Student: The target is the small ribosomal subunit protein bS20 from an unclassified Candidatus Omnitrophota bacterium: MPNTRSAYRQLKKSRKRAQRNKAVRSELKTRIKKMKKLLAENKLQEAEEYFRIVEKRLMQAASKNIIHKNKASRHISRLHTLLNQARNPSTN

The starting nanobody, numbered sequentially along its chain, is: QVQLVESGGGLVQVGGSLRLSCVVSGSVSEILAMGWYRQAPGKRREMVADISLGGRINYAGSVKGRFTISRDNAKKTSYLQMNNVKPEDTGVYYCRLMSDRFYWGQGTQVTVSS

Computed backbone of the complex, before any changes:
Amino acid sequence: MPNTRSAYRQLKKSRKRAQRNKAVRSELKTRIKKMKKLLAENKLQEAEEYFRIVEKRLMQAASKNIIHKNKASRHISRLHTLLNQARNPSTN
Amino acid sequence: QVQLVESGGGLVQVGGSLRLSCVVSGSVSEILAMGWYRQAPGKRREMVADISLGGRINYAGSVKGRFTISRDNAKKTSYLQMNNVKPEDTGVYYCRLMSDRFYWGQGTQVTVSS
Repeated sequence: MPNTRSAYRQLKKSRKRAQRNKAVRSELKTRIKKMKKLLAENKLQEAEEYFRIVEKRLMQAASKNIIHKNKASRHISRLHTLLNQARNPSTN
Repeated sequence: QVQLVESGGGLVQVGGSLRLSCVVSGSVSEILAMGWYRQAPGKRREMVADISLGGRINYAGSVKGRFTISRDNAKKTSYLQMNNVKPEDTGVYYCRLMSDRFYWGQGTQVTVSS
């Protein structure tokens, strides 16, 4: 239990931030899954539009330190590669 | 570690039929889609047919009504039934798998003779 009003307020603020950050990480997982589903269903135009949304959300989460910037960059790069491979399957 | 092995290619007469198979071997995560692509000499590799985990199927316009894609999830196998083949169907047919990334098979040659 916190021993002072200040300690109590710090604990409450920390818990609220943790809940918000967990919700953002869950949202990101869902968006990545939806992006992959669009690609698997060959909905390329929708996937192109949705990629911009996912990219923006990953960058926002990284700027707020909810996820590490390297993790955000890796997700963006992998999704972009999948999108490009789906649009242009040629090895030429 | 993930490998796709196509089979069933060969020589077929115009108007004939051929069935291609693609078996997925090795350790693979969730298979989100399987598809068939083809490449004629001097041309870009093009989609022929694909089938998603949810059962959505797409065909290239040039093969619609003539080719049928299917999958057997238990055998991790995709099939392409090619009916009423035409000379323009000649090329190397590649199996493609979508899971954590895209994987390609080595290809199987289909040659349509008149």

How does it sit?

Tutor: Every structure and binding effect here comes from computation, not experiment. The nanobody's Ala33 and Met98 rest on the target's helical Ala40, with Met98 also reaching Lys36 and Leu39. In CDR2, Ser52 lies against target Glu41, while Arg56 and Asn58 hydrogen-bond to that glutamate's backbone. Phe102 in CDR3 covers a second helical patch: the target's Leu82, Gln85 and Ala86. Framework residues Tyr37, Arg45 and Trp104 meet the target's tail at Pro89 and Ser90.

Student: Where does the F102E mutant land relative to this parent sequence?

Tutor: Far below it, by prediction. The ring's contacts with target Leu82, Gln85 and Ala86 give way to an uncertain placement of the nanobody. A charged carboxylate is probably a poor substitute for a ring on this largely nonpolar patch.

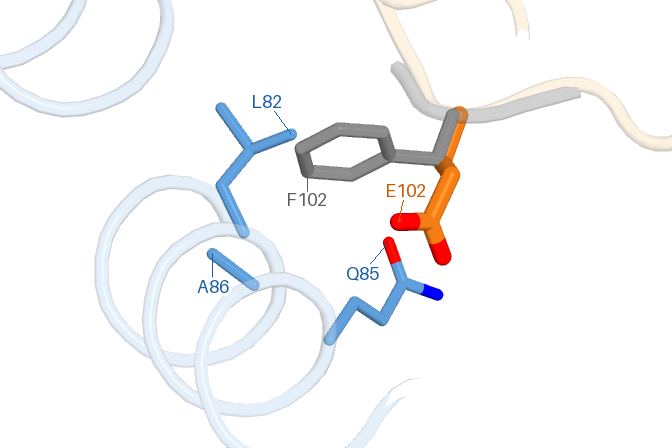
F102E laid onto the parent's pose near Leu82, Gln85 and Ala86, with the old side chain gray, the new one orange and target residues blue. Here and below, any dashes link polar atoms that lie close in one sampled model; some don't hold up in repeat predictions, and the text doesn't count them.

Student: Which way does binding move with N58S?

Tutor: Downward, in the prediction. Asn58 hydrogen-bonds to the backbone of target Glu41, whereas serine only grazes that residue. Serine is polar too, but seems too short to make the bond.

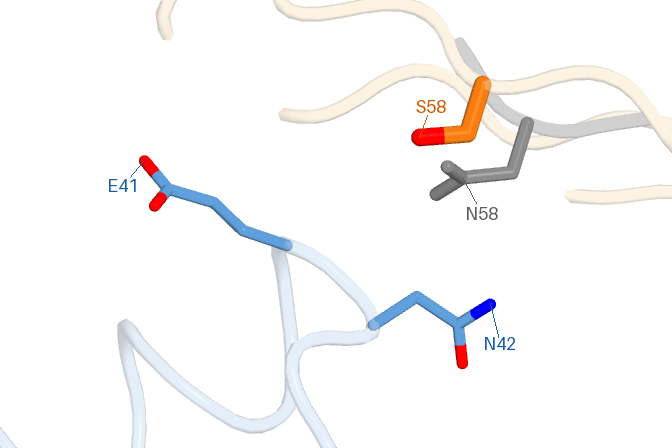
N58S beside the target's Glu41 and Asn42.

Student: Is binding impaired by R96W, in CDR3?

Tutor: Yes, it is predicted to be severely impaired. Arg96 only brushes target Gln85 and Ala86, yet with tryptophan there is no reliable docking. So light a contact doesn't explain so large a loss.

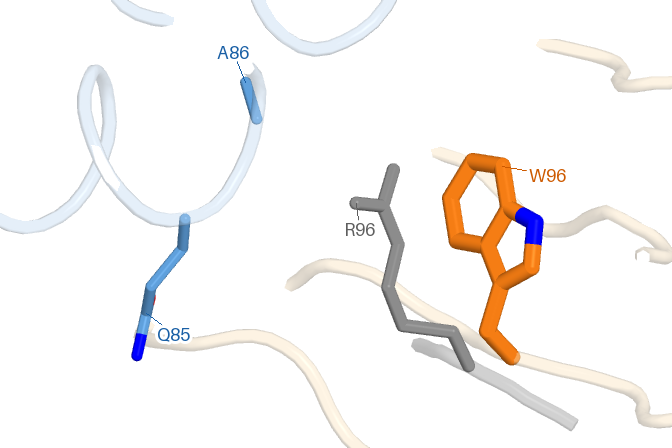
R96W near the target's Gln85 and Ala86.

Student: Does R96K, which keeps the charge, lose or gain affinity?

Tutor: It loses a great deal of predicted affinity, and the complex is again uncertain. Positive charge alone is apparently not enough. Arginine's flat guanidinium group offers more hydrogen bonds than lysine's amine, and might help organize the binder itself.

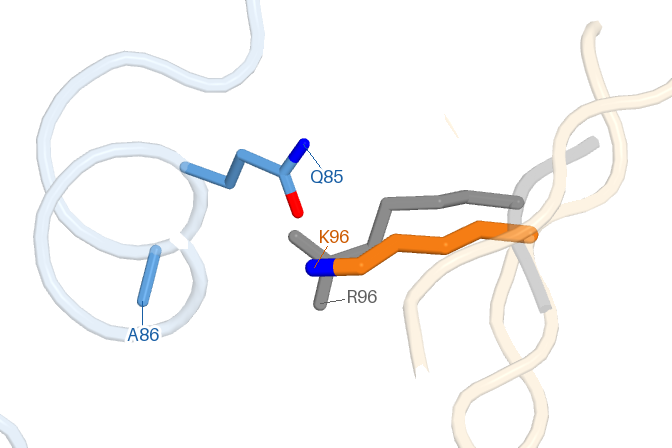
R96K with target residues Gln85 and Ala86.

Student: Does N58P improve recognition of the target?

Tutor: No, modelled recognition worsens, and no dependable binding position emerges. Proline cannot donate a hydrogen bond to target Glu41, and it constrains the binder's backbone. As with serine, losing the asparagine amide is a plausible cause.

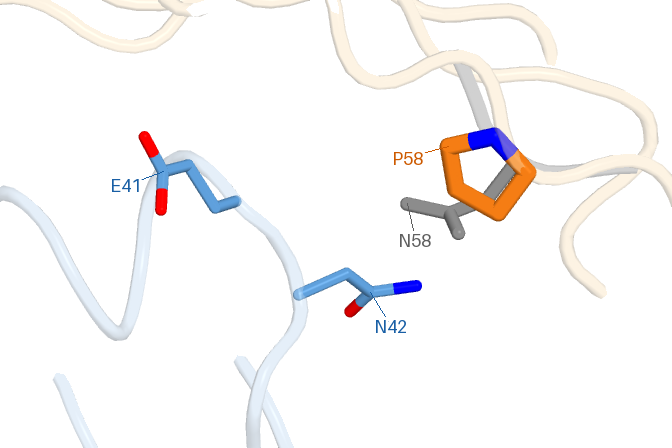
N58P next to the target's Glu41 and Asn42.

Student: How does F102V compare with the parent sequence?

Tutor: It is predicted to fall below it, with no trustworthy arrangement of the two chains. Valine is hydrophobic, but probably too short to span target Leu82, Gln85 and Ala86 as the ring does.

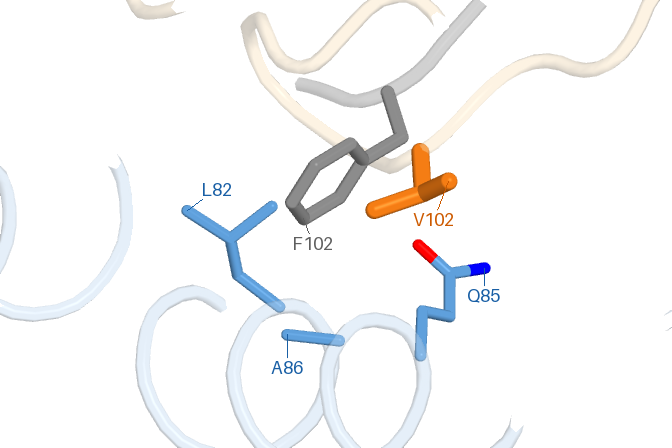
F102V by the target's Leu82, Gln85 and Ala86.

Student: In which direction does S52E shift binding?

Tutor: Computed binding deteriorates. Ser52 fits against target Glu41, while the mutant has no well-defined docking. Glutamate would bring both extra bulk and a like charge to that spot, and either could hurt.

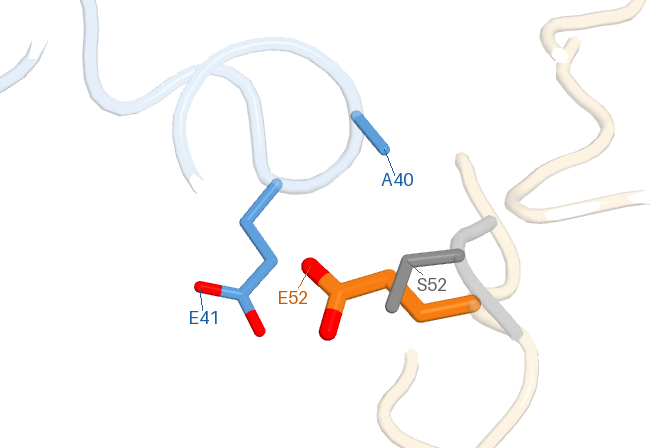
S52E alongside the target's Ala40 and Glu41.

Student: Does S52H impair binding?

Tutor: Yes, heavily, according to the prediction, and the placement is again doubtful. Histidine has no negative charge to repel target Glu41, so size looks like the problem these substitutions share.

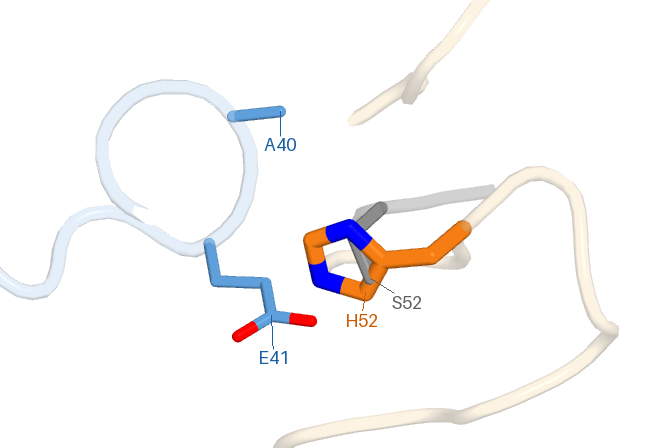
S52H near target residues Ala40 and Glu41.

Student: Is affinity gained or lost with R96Y?

Tutor: Much of the predicted affinity is lost. Arginine's light touch on target Gln85 and Ala86 is replaced by an unresolved interface. Neither aromatic residue nor lysine stands in for it, which suggests a role that its target contacts don't reveal.

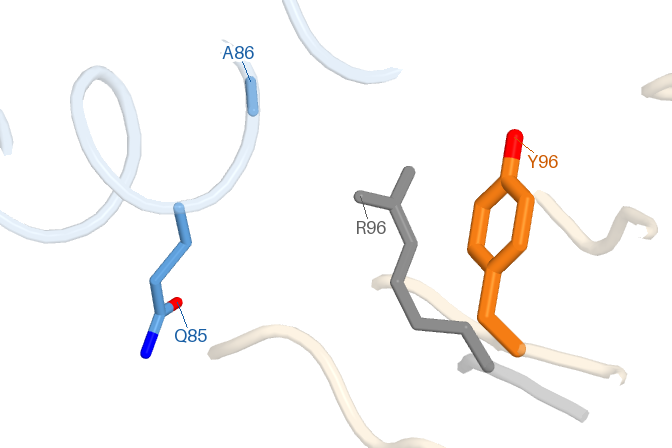
R96Y beside the target's Gln85 and Ala86.

Student: Does L53G, in CDR2, give better recognition?

Tutor: Yes, predicted recognition improves, and this mutant becomes the parent sequence. Neither leucine nor glycine keeps a lasting contact with the target, so contacts here don't explain the gain. Glycine's flexibility may let the loop settle more comfortably.

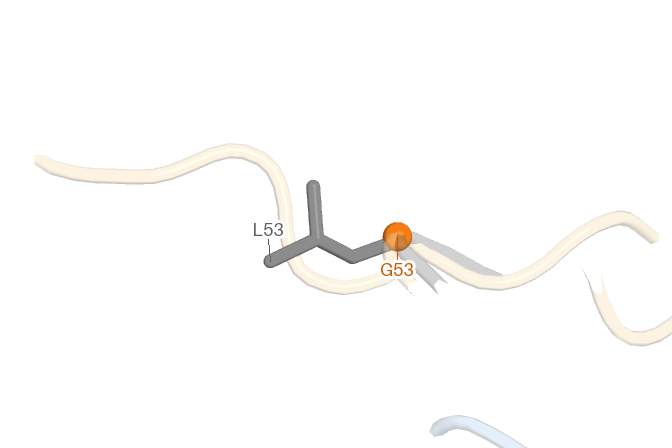
L53G, with no target residue close enough to be drawn.

Student: Where does F102A land against this new parent?

Tutor: Below it, as computed. Alanine still touches target Gln85 and makes a backbone hydrogen bond to it, but no longer reaches Leu82 or Ala86. The binder's Arg45 picks up target Thr91, while its Met98 loses Lys36, Leu39 and Ala40. Removing the ring thus seems to loosen the neighboring patch too.

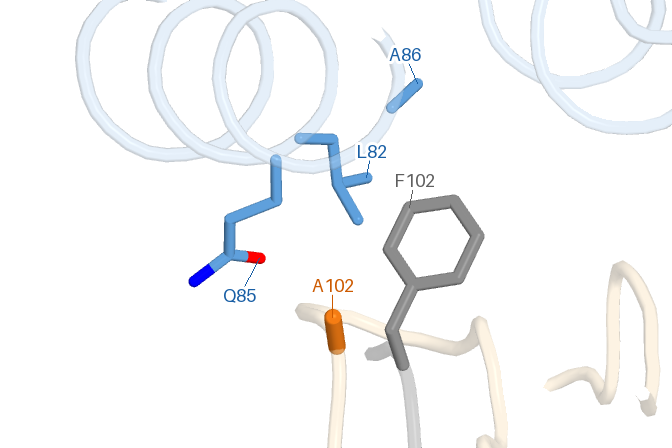
F102A with the target's Leu82, Gln85 and Ala86.

Student: And which way does F102Y move binding?

Tutor: Upward, by prediction, so it joins L53G in the parent sequence. Tyrosine covers target Leu82, Gln85 and Ala86 just as phenylalanine does. Its hydroxyl may suit the partly polar surroundings, though the unchanged contacts don't establish why it does better.

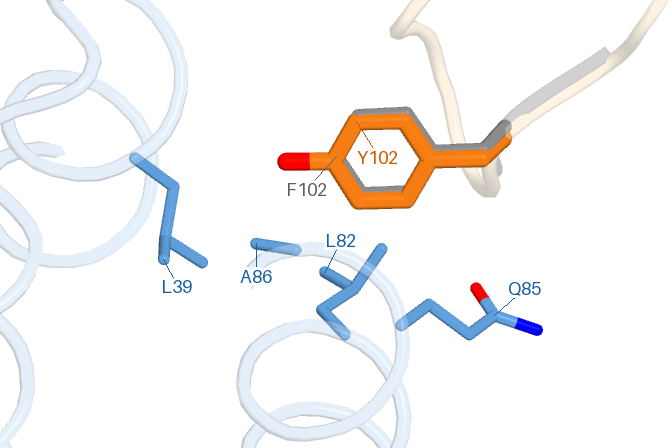
F102Y among the target's Leu39, Leu82, Gln85 and Ala86.

Student: Is binding impaired by S52Y?

Tutor: Yes, the expected loss is large. In the current parent, Ser52 nestles against both Ala40 and Glu41 of the target; with tyrosine, the nanobody cannot be placed reliably. Like glutamate and histidine, it probably needs more room than there is.

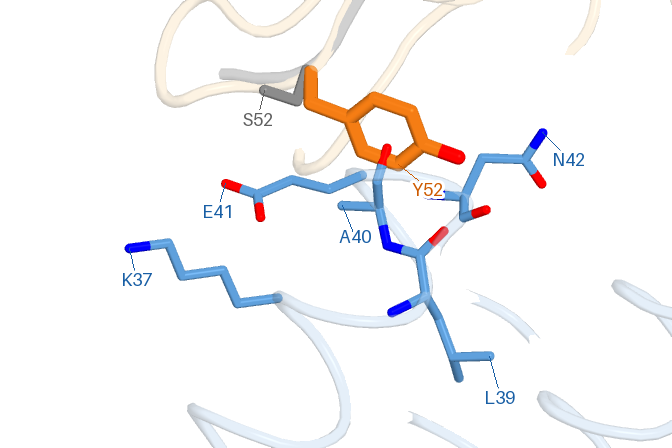
S52Y laid onto the parent's pose, near the target's Lys37, Leu39, Ala40, Glu41 and Asn42.

Student: Does Y102M gain or lose affinity?

Tutor: It loses predicted affinity. Methionine keeps contact with target Leu82, Gln85 and Ala86, and adds a backbone hydrogen bond to Gln85. Elsewhere, though, the binder's Asp50 loses a hydrogen bond to target Asn42, Arg56 leaves Lys43, and Met98 leaves Lys36. A rigid ring may hold the whole interface in register better than a flexible chain does.

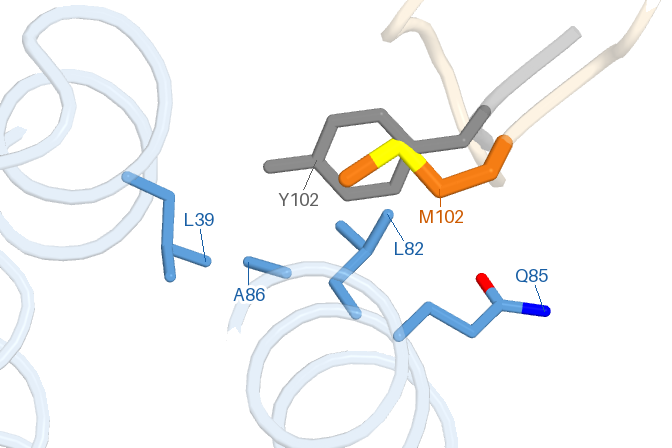
Y102M by the target's Leu39, Leu82, Gln85 and Ala86.

Student: Does L32Y, in CDR1, improve recognition?

Tutor: No, recognition is predicted to worsen. Leu32 leans on target Lys36, and tyrosine extends to Lys37 as well, while the binder's Glu30 gains a salt bridge with target Lys33. However, Arg56 loses contact with target Lys43, and Asn58 loses its hydrogen bond to the Glu41 backbone. The gains in CDR1 appear to come at CDR2's expense.

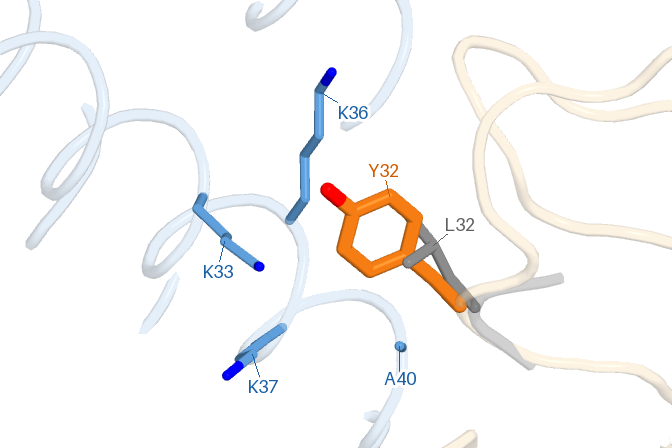
L32Y facing the target's Lys33, Lys36, Lys37 and Ala40.

Student: Where does L32F stand relative to the parent sequence?

Tutor: Also below it in the prediction. Phenylalanine spreads across target Lys33, Lys36 and Lys37, and salt bridges form from binder Glu30 to target Lys33 and from binder Arg56 to target Glu41. Yet the same two CDR2 contacts disappear. Either ring may shift the nanobody, so added contacts need not mean a better fit.

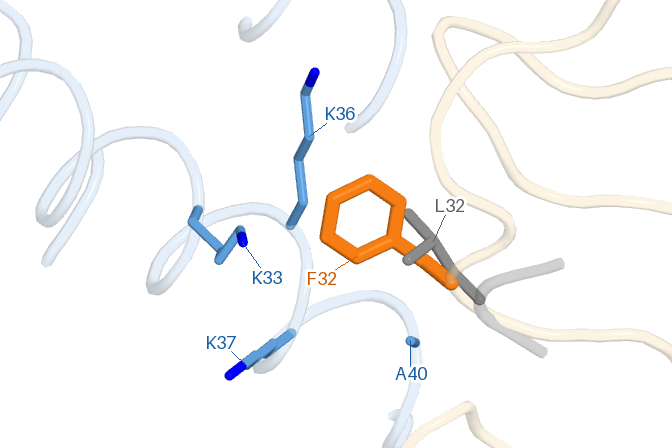
L32F against target residues Lys33, Lys36, Lys37 and Ala40.

Student: What is the direction of any change in binding with R56Y?

Tutor: Upward: modelled binding improves, and the mutation is kept. Arg56 lies against target Glu41 and Lys43, which puts its positive charge close to the lysine's. Tyrosine touches both residues without being charged, so it likely preserves the packing while relieving the repulsion.

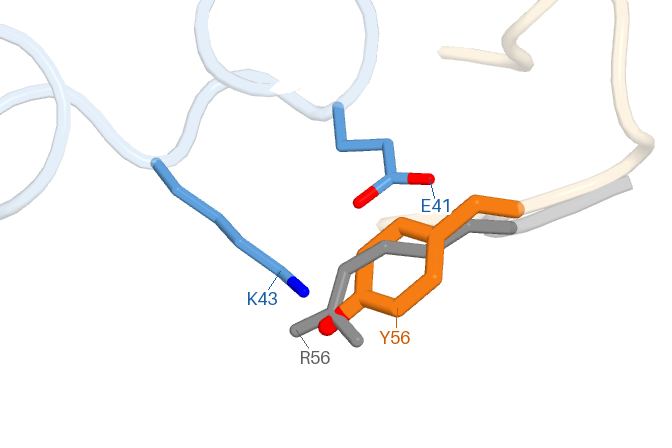
R56Y beside the target's Glu41 and Lys43.

Student: Which design is best overall?

Tutor: The one carrying L53G/R56Y/F102Y, which is predicted to bind far better than the start and has a confidently modelled interface. Its sequence is: QVQLVESGGGLVQVGGSLRLSCVVSGSVSEILAMGWYRQAPGKRREMVADISGGGYINYAGSVKGRFTISRDNAKKTSYLQMNNVKPEDTGVYYCRLMSDRYYWGQGTQVTVSS

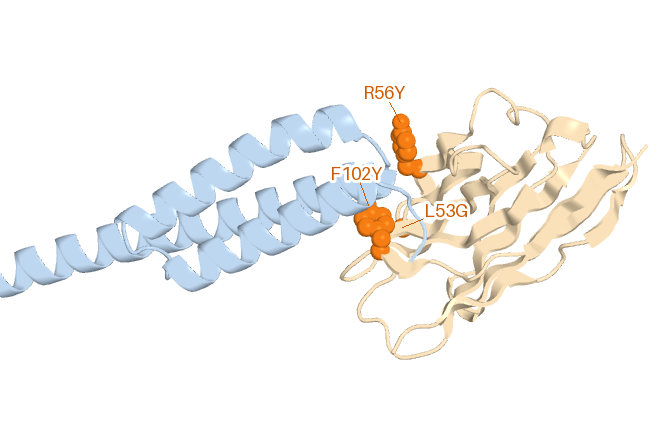
The final complex, with the target pale blue, the binder pale orange and the side chains that differ from the start as orange spheres.

Student: So what does this target want from a binder?

Tutor: The predictions favor an aromatic ring at binder position 102 over target Leu82, Gln85 and Ala86, with tyrosine the best of those tried. Around target Glu41, they favor a small serine at 52, an asparagine at 58 to hydrogen-bond to the backbone, and an uncharged tyrosine at 56 next to Lys43. Gly53 and Arg96 are preferred despite making little or no contact.

The binder's Ala33 and Met98 cover the patch around target Ala40, Asp50 hydrogen-bonds to Asn42, and Tyr37 and Trp104 rest on Pro89, though no mutant tests these positions. The predictions argue against bulk at 52, replacing Arg96 or Asn58, giving up the ring at 102, and aromatic residues at 32 that add local contacts while CDR2 loses its own.